Changes to a minibinder against a bacterial toxin 50 domain

The target was a Bacterial toxin 50 domain-containing protein.

Target sequence: MDRKGGETVVGHALQKHAGRNPDIWGKVKGGPDQINQMALKHLQEILDAPGEFHRVKNPRGIEFLEKKLSDGRGVRLNLDGTFKGFIDQ

Starting minibinder sequence: MNRELYKLNVRIMRVIARRPEEVKEDGVTFDMVQEFIKKYVKNDEELRKLLKGMDDEELFDFVIEFIKEANQ

A model of the two together, with the target as the first chain:
């Protein structure tokens, strides 16, 4: 289990977004395991919330699926449904 | 077809994200789940049919055991 000191892709994404928008994501603290678990909790809440993913296109023409909650949290997926990143608009 | 694939993959991620302590205790990471989706679910129609027939508990158990066996 040797990936960037144990931090997963979803944990890394949370760390970036919580650093910019702690009012939306909460404070991120602890080691990689705690960060990974916090990120999975956010992901679980976003995925379990009502609503559908919407197809969107970035300025370079690449398409993604996005789901946003009214509290400002959201997730972006690749078109095959794999995790791409968090969003906070 | 893309709609069916992404919904299945979202469901896989959802059942995994609901039980993070159990996933960690089994030695499975979120990145391994992403690789399972990319490598196996995307490319195997019979696997997709099987997974669609499972309830959430069956799906969780299958995915965890599959990943553990693939990493023997």
């Amino acid at each position: 289990m040797d990936r960037k000191g144990g931090e997963t892709v979803v944990g890394h994404a949370l760390q970036k977004h919580a650093g910019r928008n702690p009012d939306i994501w909460g404070k991120v603290k602890g080691g990689p395991d705690q960060i990974n678990q916090m990120a999975l909790k956010h992901l679980q809440e976003i995925l379990d919330a009502p609503g559908e993913f919407h197809r969107v296109k970035n300025p370079r023409g690449i398409e993604f699926l996005e789901k946003k909650l009214s509290d400002g949290r959201g997730v972006r997926l690749n078109l095959d449904g794999t995790f791409k990143g968090f969003i906070d608009q | 077809m893309n709609r069916e694939l992404y919904k299945l993959n979202v469901r896989i991620m959802r059942v995994i994200a609901r039980r993070p302590e159990e996933v960690k205790e089994d030695g499975v990471t979120f990145d391994m789940v992403q690789e399972f989706i990319k490598k196996y679910v995307k490319n195997d129609e019979e696997l997709r049919k099987l997974l669609k027939g499972m309830d959430d508990e069956e799906l969780f158990d299958f995915v965890i055991e599959f990943i553990k066996e693939a990493n023997q």

All structures here were modelled, and each verdict on whether a change strengthened or weakened binding came from calculation, not measurement.

1. The first variant made the change F30Y in helix 3 of the starting design, which served as the parent sequence until a variant outranked it. Binder F30 lay against target T8, V9, V10, L40, L43 and F83. The change was computed to be strongly unfavorable, and no reliable binding arrangement emerged. Tyrosine adds only a hydroxyl, so this largely nonpolar pocket probably lacked either room or a hydrogen-bond partner for it.

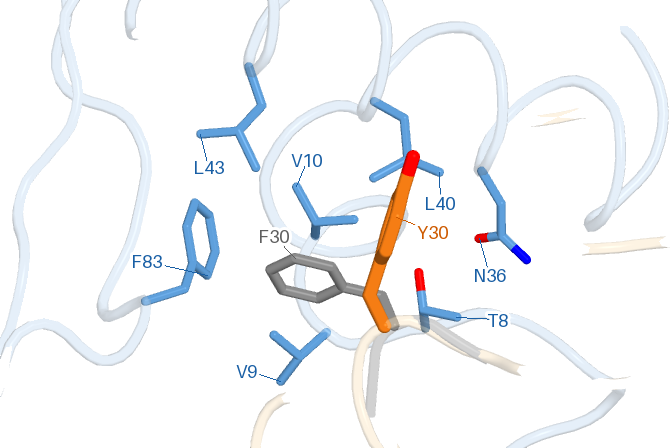
F30Y overlaid on the parent's pose near target V10, L40, L43 and F83, with the old side chain gray, the new one orange and target residues blue. Each close-up shows one of several predicted models, with close polar atoms joined by dashes; a bond that most other predictions lack is treated as absent in the text.

2. K24I replaced a lysine in binder helix 2 that formed a salt bridge with target D33. This variant ranked worse. The isoleucine touched target Q37 instead. Binder A17, P20 and T29 picked up contacts, while binder V10 lost target F53 and binder F30 lost target V9. A branched, nonpolar side chain may have been a poor match for these polar surroundings.

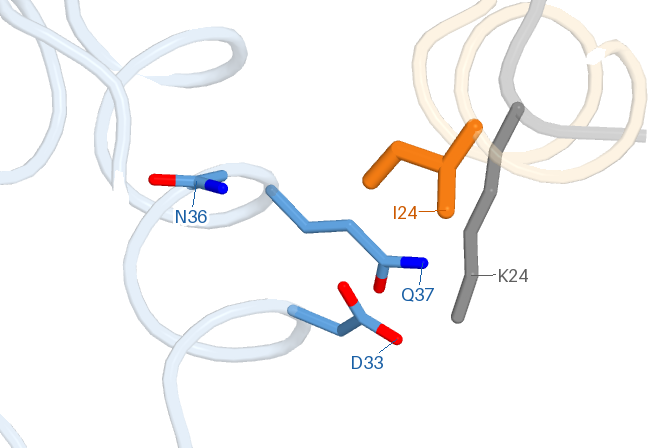
K24I with target D33, N36 and Q37.

3. K24R exchanged the same lysine, the partner of target D33, for arginine. The change was predicted to be helpful and was carried forward. Like isoleucine, arginine met target Q37 and made no salt bridge to D33, so losing that bridge could hardly explain the previous result alone. A long side chain with a charged, hydrogen-bonding tip may simply have suited the target's glutamine better.

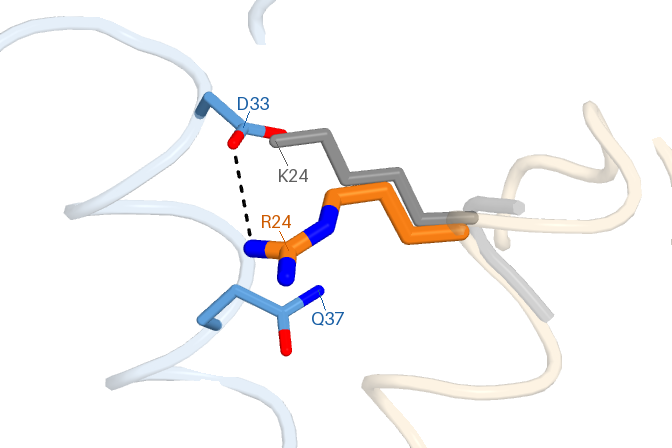
K24R with target D33 and Q37.

4. V10L lengthened a valine in binder helix 1 that rested against target F53. The calculation found it unfavorable. Leucine kept F53 and also reached target L47, but binder F30 lost touch with target T8 and V9. The new branch may have shifted how the binder sat, showing that an added hydrophobic contact can carry a cost elsewhere.

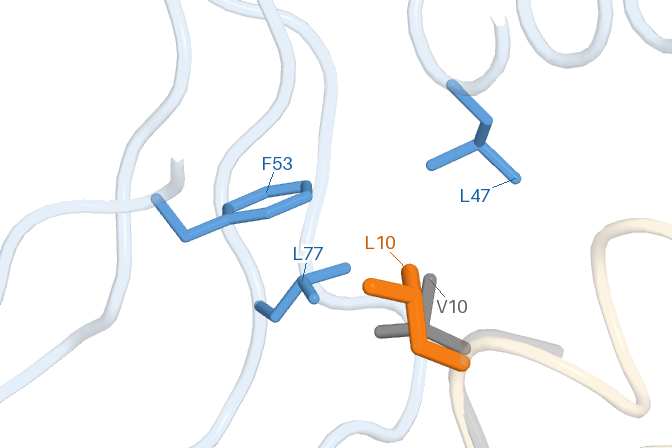
V10L with target L47, F53 and L77.

5. Y6F/V10R/A17L/D31S combined three changes in helix 1 with one in helix 3. Binder Y6 had touched target F53 and L65, binder V10 had touched F53, and binder A17 had touched Q44. Binder D31 had met target T8 and hydrogen-bonded to the backbone of target V9. The variant ranked better and became the parent sequence. F6 extended its contacts to target L77 and G81, R10 stayed against F53, and L17 spread across target L40, L43 and Q44. S31 gave up the hydrogen bond and only grazed target D2. Elsewhere, binder M1, M13 and Q34 gained contacts, while N9, R14 and R18 lost some. Fuller hydrophobic packing at positions 6 and 17 was a plausible cause, but no single change could be credited.

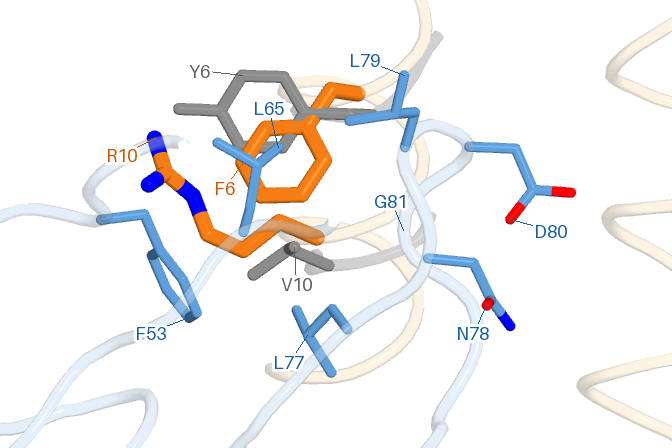
Y6F and V10R with target F53, L65, L77 and N78 through G81.

6. D26G removed the side chain of an aspartate in binder helix 2 that had no lasting contact with the target. The change was computed to be favorable and was kept. Glycine made no steady contact either, although binder R14 regained its packing against target D48. The contacts did not really explain the gain, which might have come from greater backbone freedom or the removal of a negative charge.

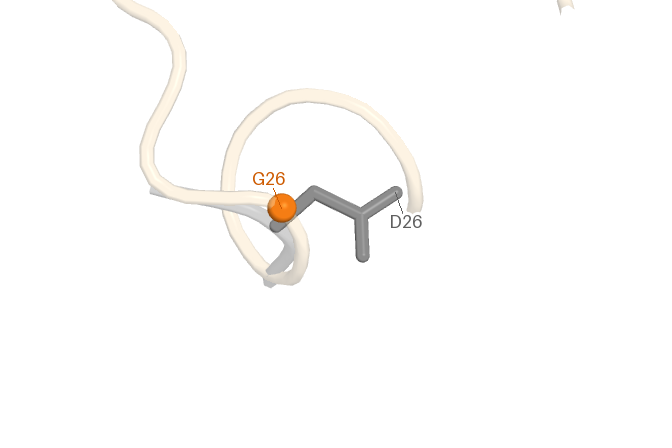
D26G, with no target residue near enough to be drawn.

7. R10K/R24S altered two binder arginines, R10 against target F53 and R24 at the edge of target Q37. The pair was predicted to be harmful. K10 still touched F53, but S24 had no steady partner, and binder R14 again lost its packing against D48. Serine may have been too short, or lysine's tip a poorer match for an aromatic ring than arginine's flat one. The two effects could not be separated.

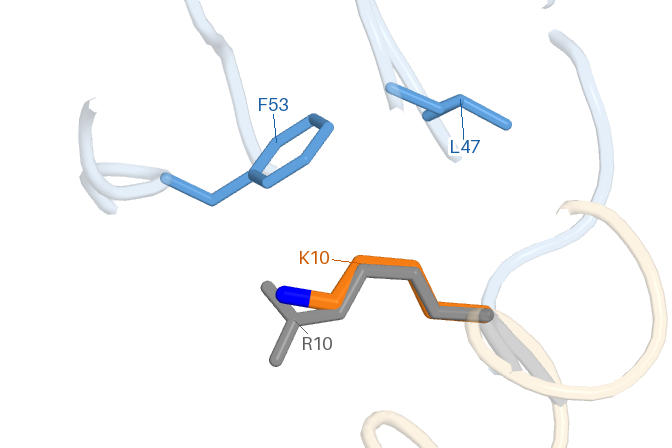
R10K with target L47 and F53.

8. M1W/F6T changed the binder's N-terminal methionine, which lay against target R55, L65 and L79, and the helix 1 phenylalanine that touched target F53, L65, L77 and G81. This variant ranked far worse, and the model could not place it dependably. Threonine probably left much of the hydrophobic patch uncovered, and tryptophan may have been too bulky for the methionine's place. Either could have been responsible.

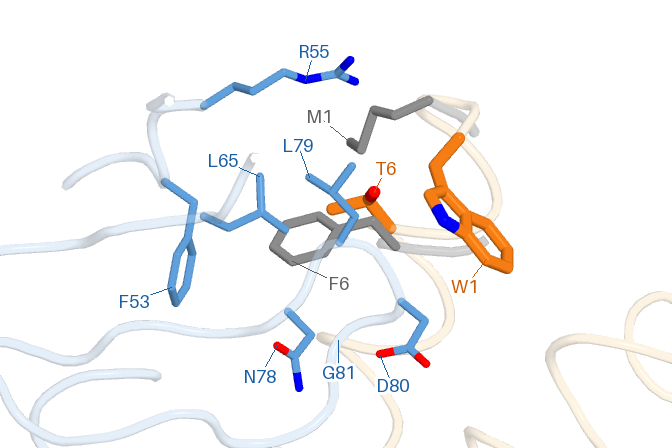
F6T and M1W with target F53, R55, L65 and N78 through G81.

9. In L17Q/R24F, the residues replaced were binder L17, which covered target L40, L43 and Q44, and binder R24, which brushed target Q37. The computed effect was highly unfavorable, with no trustworthy complex. The changes put a polar amide against two leucines and a nonpolar ring beside a glutamine, so both plausibly mismatched their surroundings.

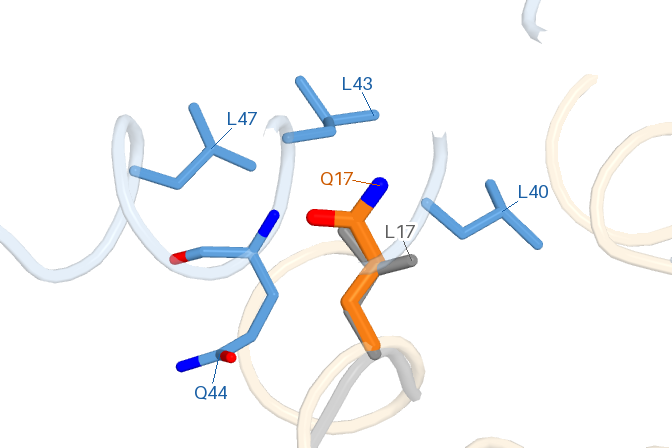
L17Q overlaid on the parent's pose, with target L40, L43, Q44 and L47.

10. R14A/Q34R involved two polar links to the target. Binder R14, in helix 1, leaned on target L47 and formed a salt bridge with D48. Binder Q34, in helix 3, touched target T82 and hydrogen-bonded to the backbone of F83. Together the changes were predicted to be very harmful, leaving the binder's position uncertain. Alanine could supply neither the charge nor the reach of R14, and arginine may not have reproduced the glutamine's hydrogen-bond geometry. Their shares of the loss remained unknown.

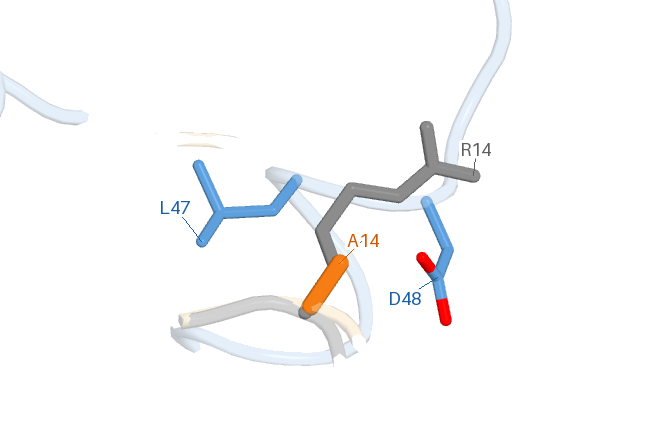
R14A overlaid on the parent's pose, with target L47 and D48.

11. L17H/S31H put histidine in place of binder L17, which sat on target L40, L43 and Q44, and binder S31, which lay by target D2. The variant ranked much worse and yielded no convincing binding mode. As with glutamine, a polar group at position 17 probably suited the target's leucines poorly, though added bulk at position 31 could also have mattered.

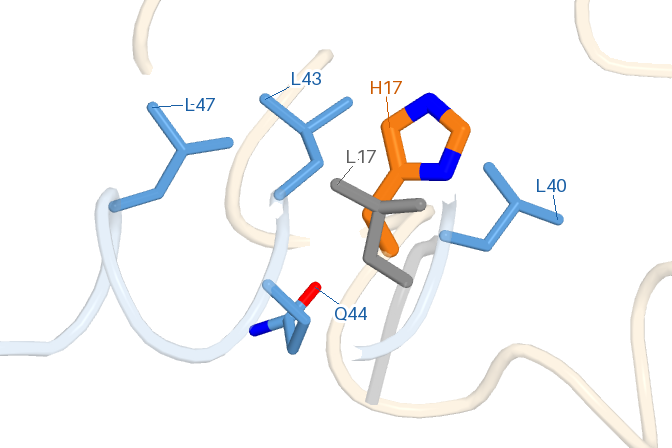
L17H with target L40, L43, Q44 and L47.

12. F6L/R18A shortened two side chains in binder helix 1. F6 had contacted target F53, L65, L77 and G81, and R18 had formed a salt bridge with target D48. The combination was computed to be strongly unfavorable, and its placement was unreliable. Leucine preserved hydrophobicity without the broad, flat ring, while alanine removed a charge partner of D48. Either loss may have been enough.

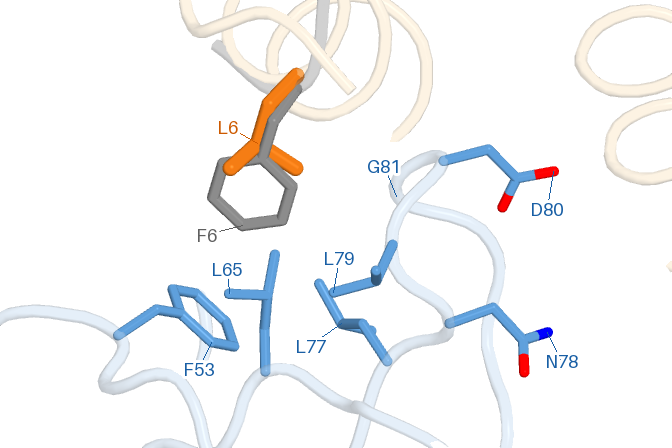
F6L with target F53, L65, L77 and N78 through G81.

13. R14L/F30I replaced binder R14, the neighbor of target L47 and D48, and binder F30, which nestled among target V10, L40, L43 and F83. The prediction was of severe harm, with no credible bound structure. Leucine could not form the salt bridge, and the shorter, branched isoleucine probably filled the pocket poorly. Hydrophobicity alone did not appear to suffice, although neither change was tested by itself.

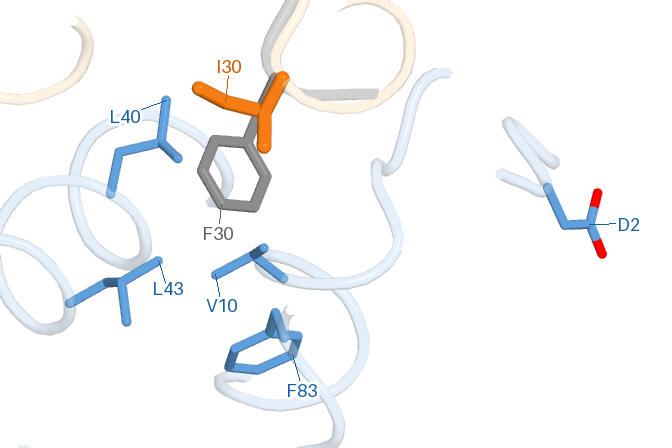
F30I with target D2, V10, L40, L43 and F83.

14. F6A/L17N/R18V/K42H changed three residues in binder helix 1 and one in helix 3. F6 had covered the target patch around F53 and L65, L17 had covered target L40, L43 and Q44, R18 had paired with target D48, and K42 had lightly touched target D80. This variant ranked far below the parent sequence and could not be positioned with confidence. Losing a ring, a leucine and a salt bridge at once probably removed too much of the interface, and revealed little about K42H.

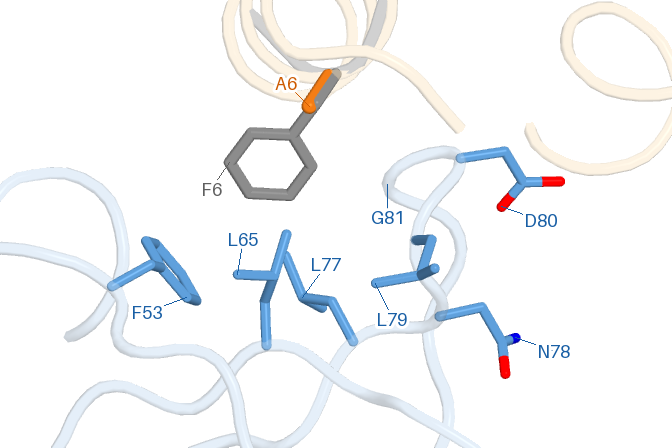
F6A overlaid on the parent's pose, with target F53, L65, L77 and N78 through G81.

15. M1K/M13R exchanged two binder methionines for basic residues. M1 had touched target R55, L65 and L79, and M13, in helix 1, had rested on target L47 and L77. The calculation judged the pair highly unfavorable and gave no dependable complex. Both changes would have brought charge against leucines, and K1 might also have been repelled by target R55. Which mattered more was unresolved.

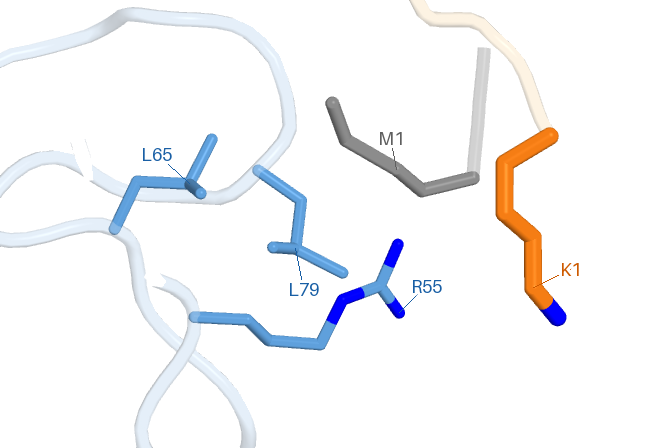
M1K overlaid on the parent's pose, with target R55, L65 and L79.

16. F6M changed only the binder phenylalanine that contacted target F53, L65, L77 and G81. It was predicted to be very harmful. Methionine kept L65 and reached target L79, but lost F53, L77 and G81. Binder R10 gained target L77, and binder M1 lost target R55. Because this change stood alone, it gave the clearest evidence that the patch preferred a rigid aromatic ring to a flexible hydrophobic chain, consistent with the variants carrying threonine, leucine or alanine there.

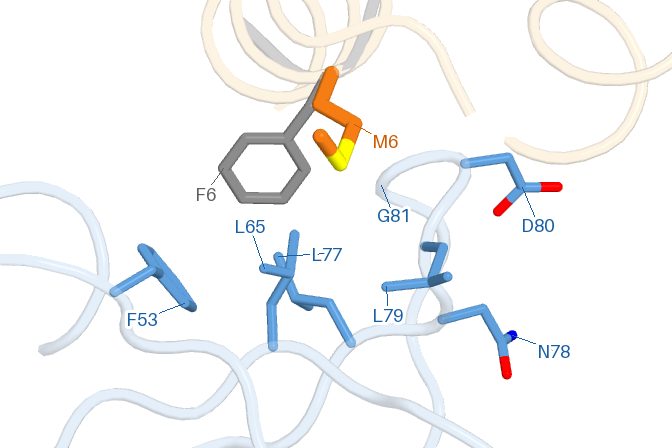
F6M with target F53, L65, L77 and N78 through G81.

17. N2D/I37Q altered binder N2, an N-terminal loop residue with no steady target contact, and binder I37, which lay in helix 3 against target T82. The variant ranked better and was adopted. D2 just reached target L79, and the new glutamine kept the contact with T82. Binder L5 and F6 gained target D80 and binder N9 regained target G81, while binder Q34 lost T82. Aspartate may have steadied the start of helix 1, and glutamine may have suited the polar threonine, but neither change was isolated.

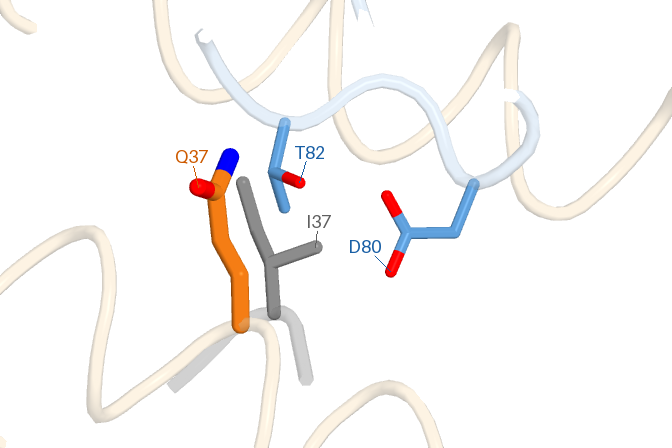
I37Q with target D80 and T82.

That variant was the best overall. It carried N2D/Y6F/V10R/A17L/K24R/D26G/D31S/I37Q, ranked far better than the starting design, and had a confidently predicted interface.

Final minibinder sequence: MDRELFKLNRRIMRVILRRPEEVREGGVTFSMVQEFQKKYVKNDEELRKLLKGMDDEELFDFVIEFIKEANQ

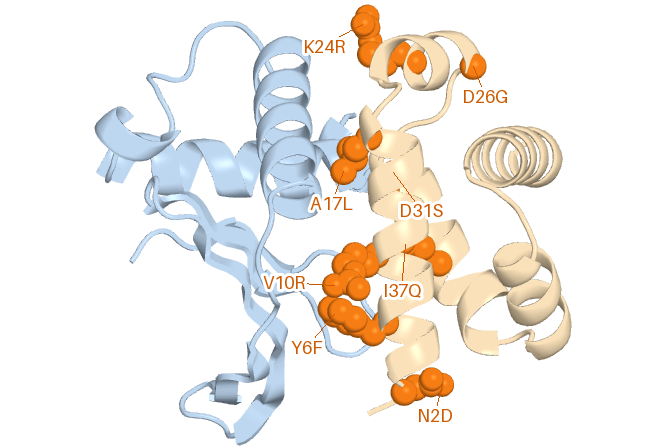
The final complex, with the target pale blue, the binder pale orange and side chains that differ from the start shown as orange spheres.

The predictions favored a binder built around two phenylalanines, F6 on the target's F53, L65 and L77 patch and F30 in the pocket of target V10, L40, L43 and F83. Single changes argued against methionine at position 6 and against even an added hydroxyl at position 30. Evidence from combined changes also favored nonpolar side chains facing the target's leucines, namely binder M1, M13 and L17.

Around that core, the preferred design kept binder R14 and R18 paired with target D48, and binder N9 and Q34 hydrogen-bonded to the backbone of target D80 and F83. Arginine was favored at position 24, beside target Q37, and glycine at position 26, while arginine at 10 and glutamine at 37 succeeded only alongside other changes. The predictions counselled against leucine at 10, isoleucine at 24, giving up either aromatic ring, putting polar or charged groups against the target's leucines, and removing the partners of target D48.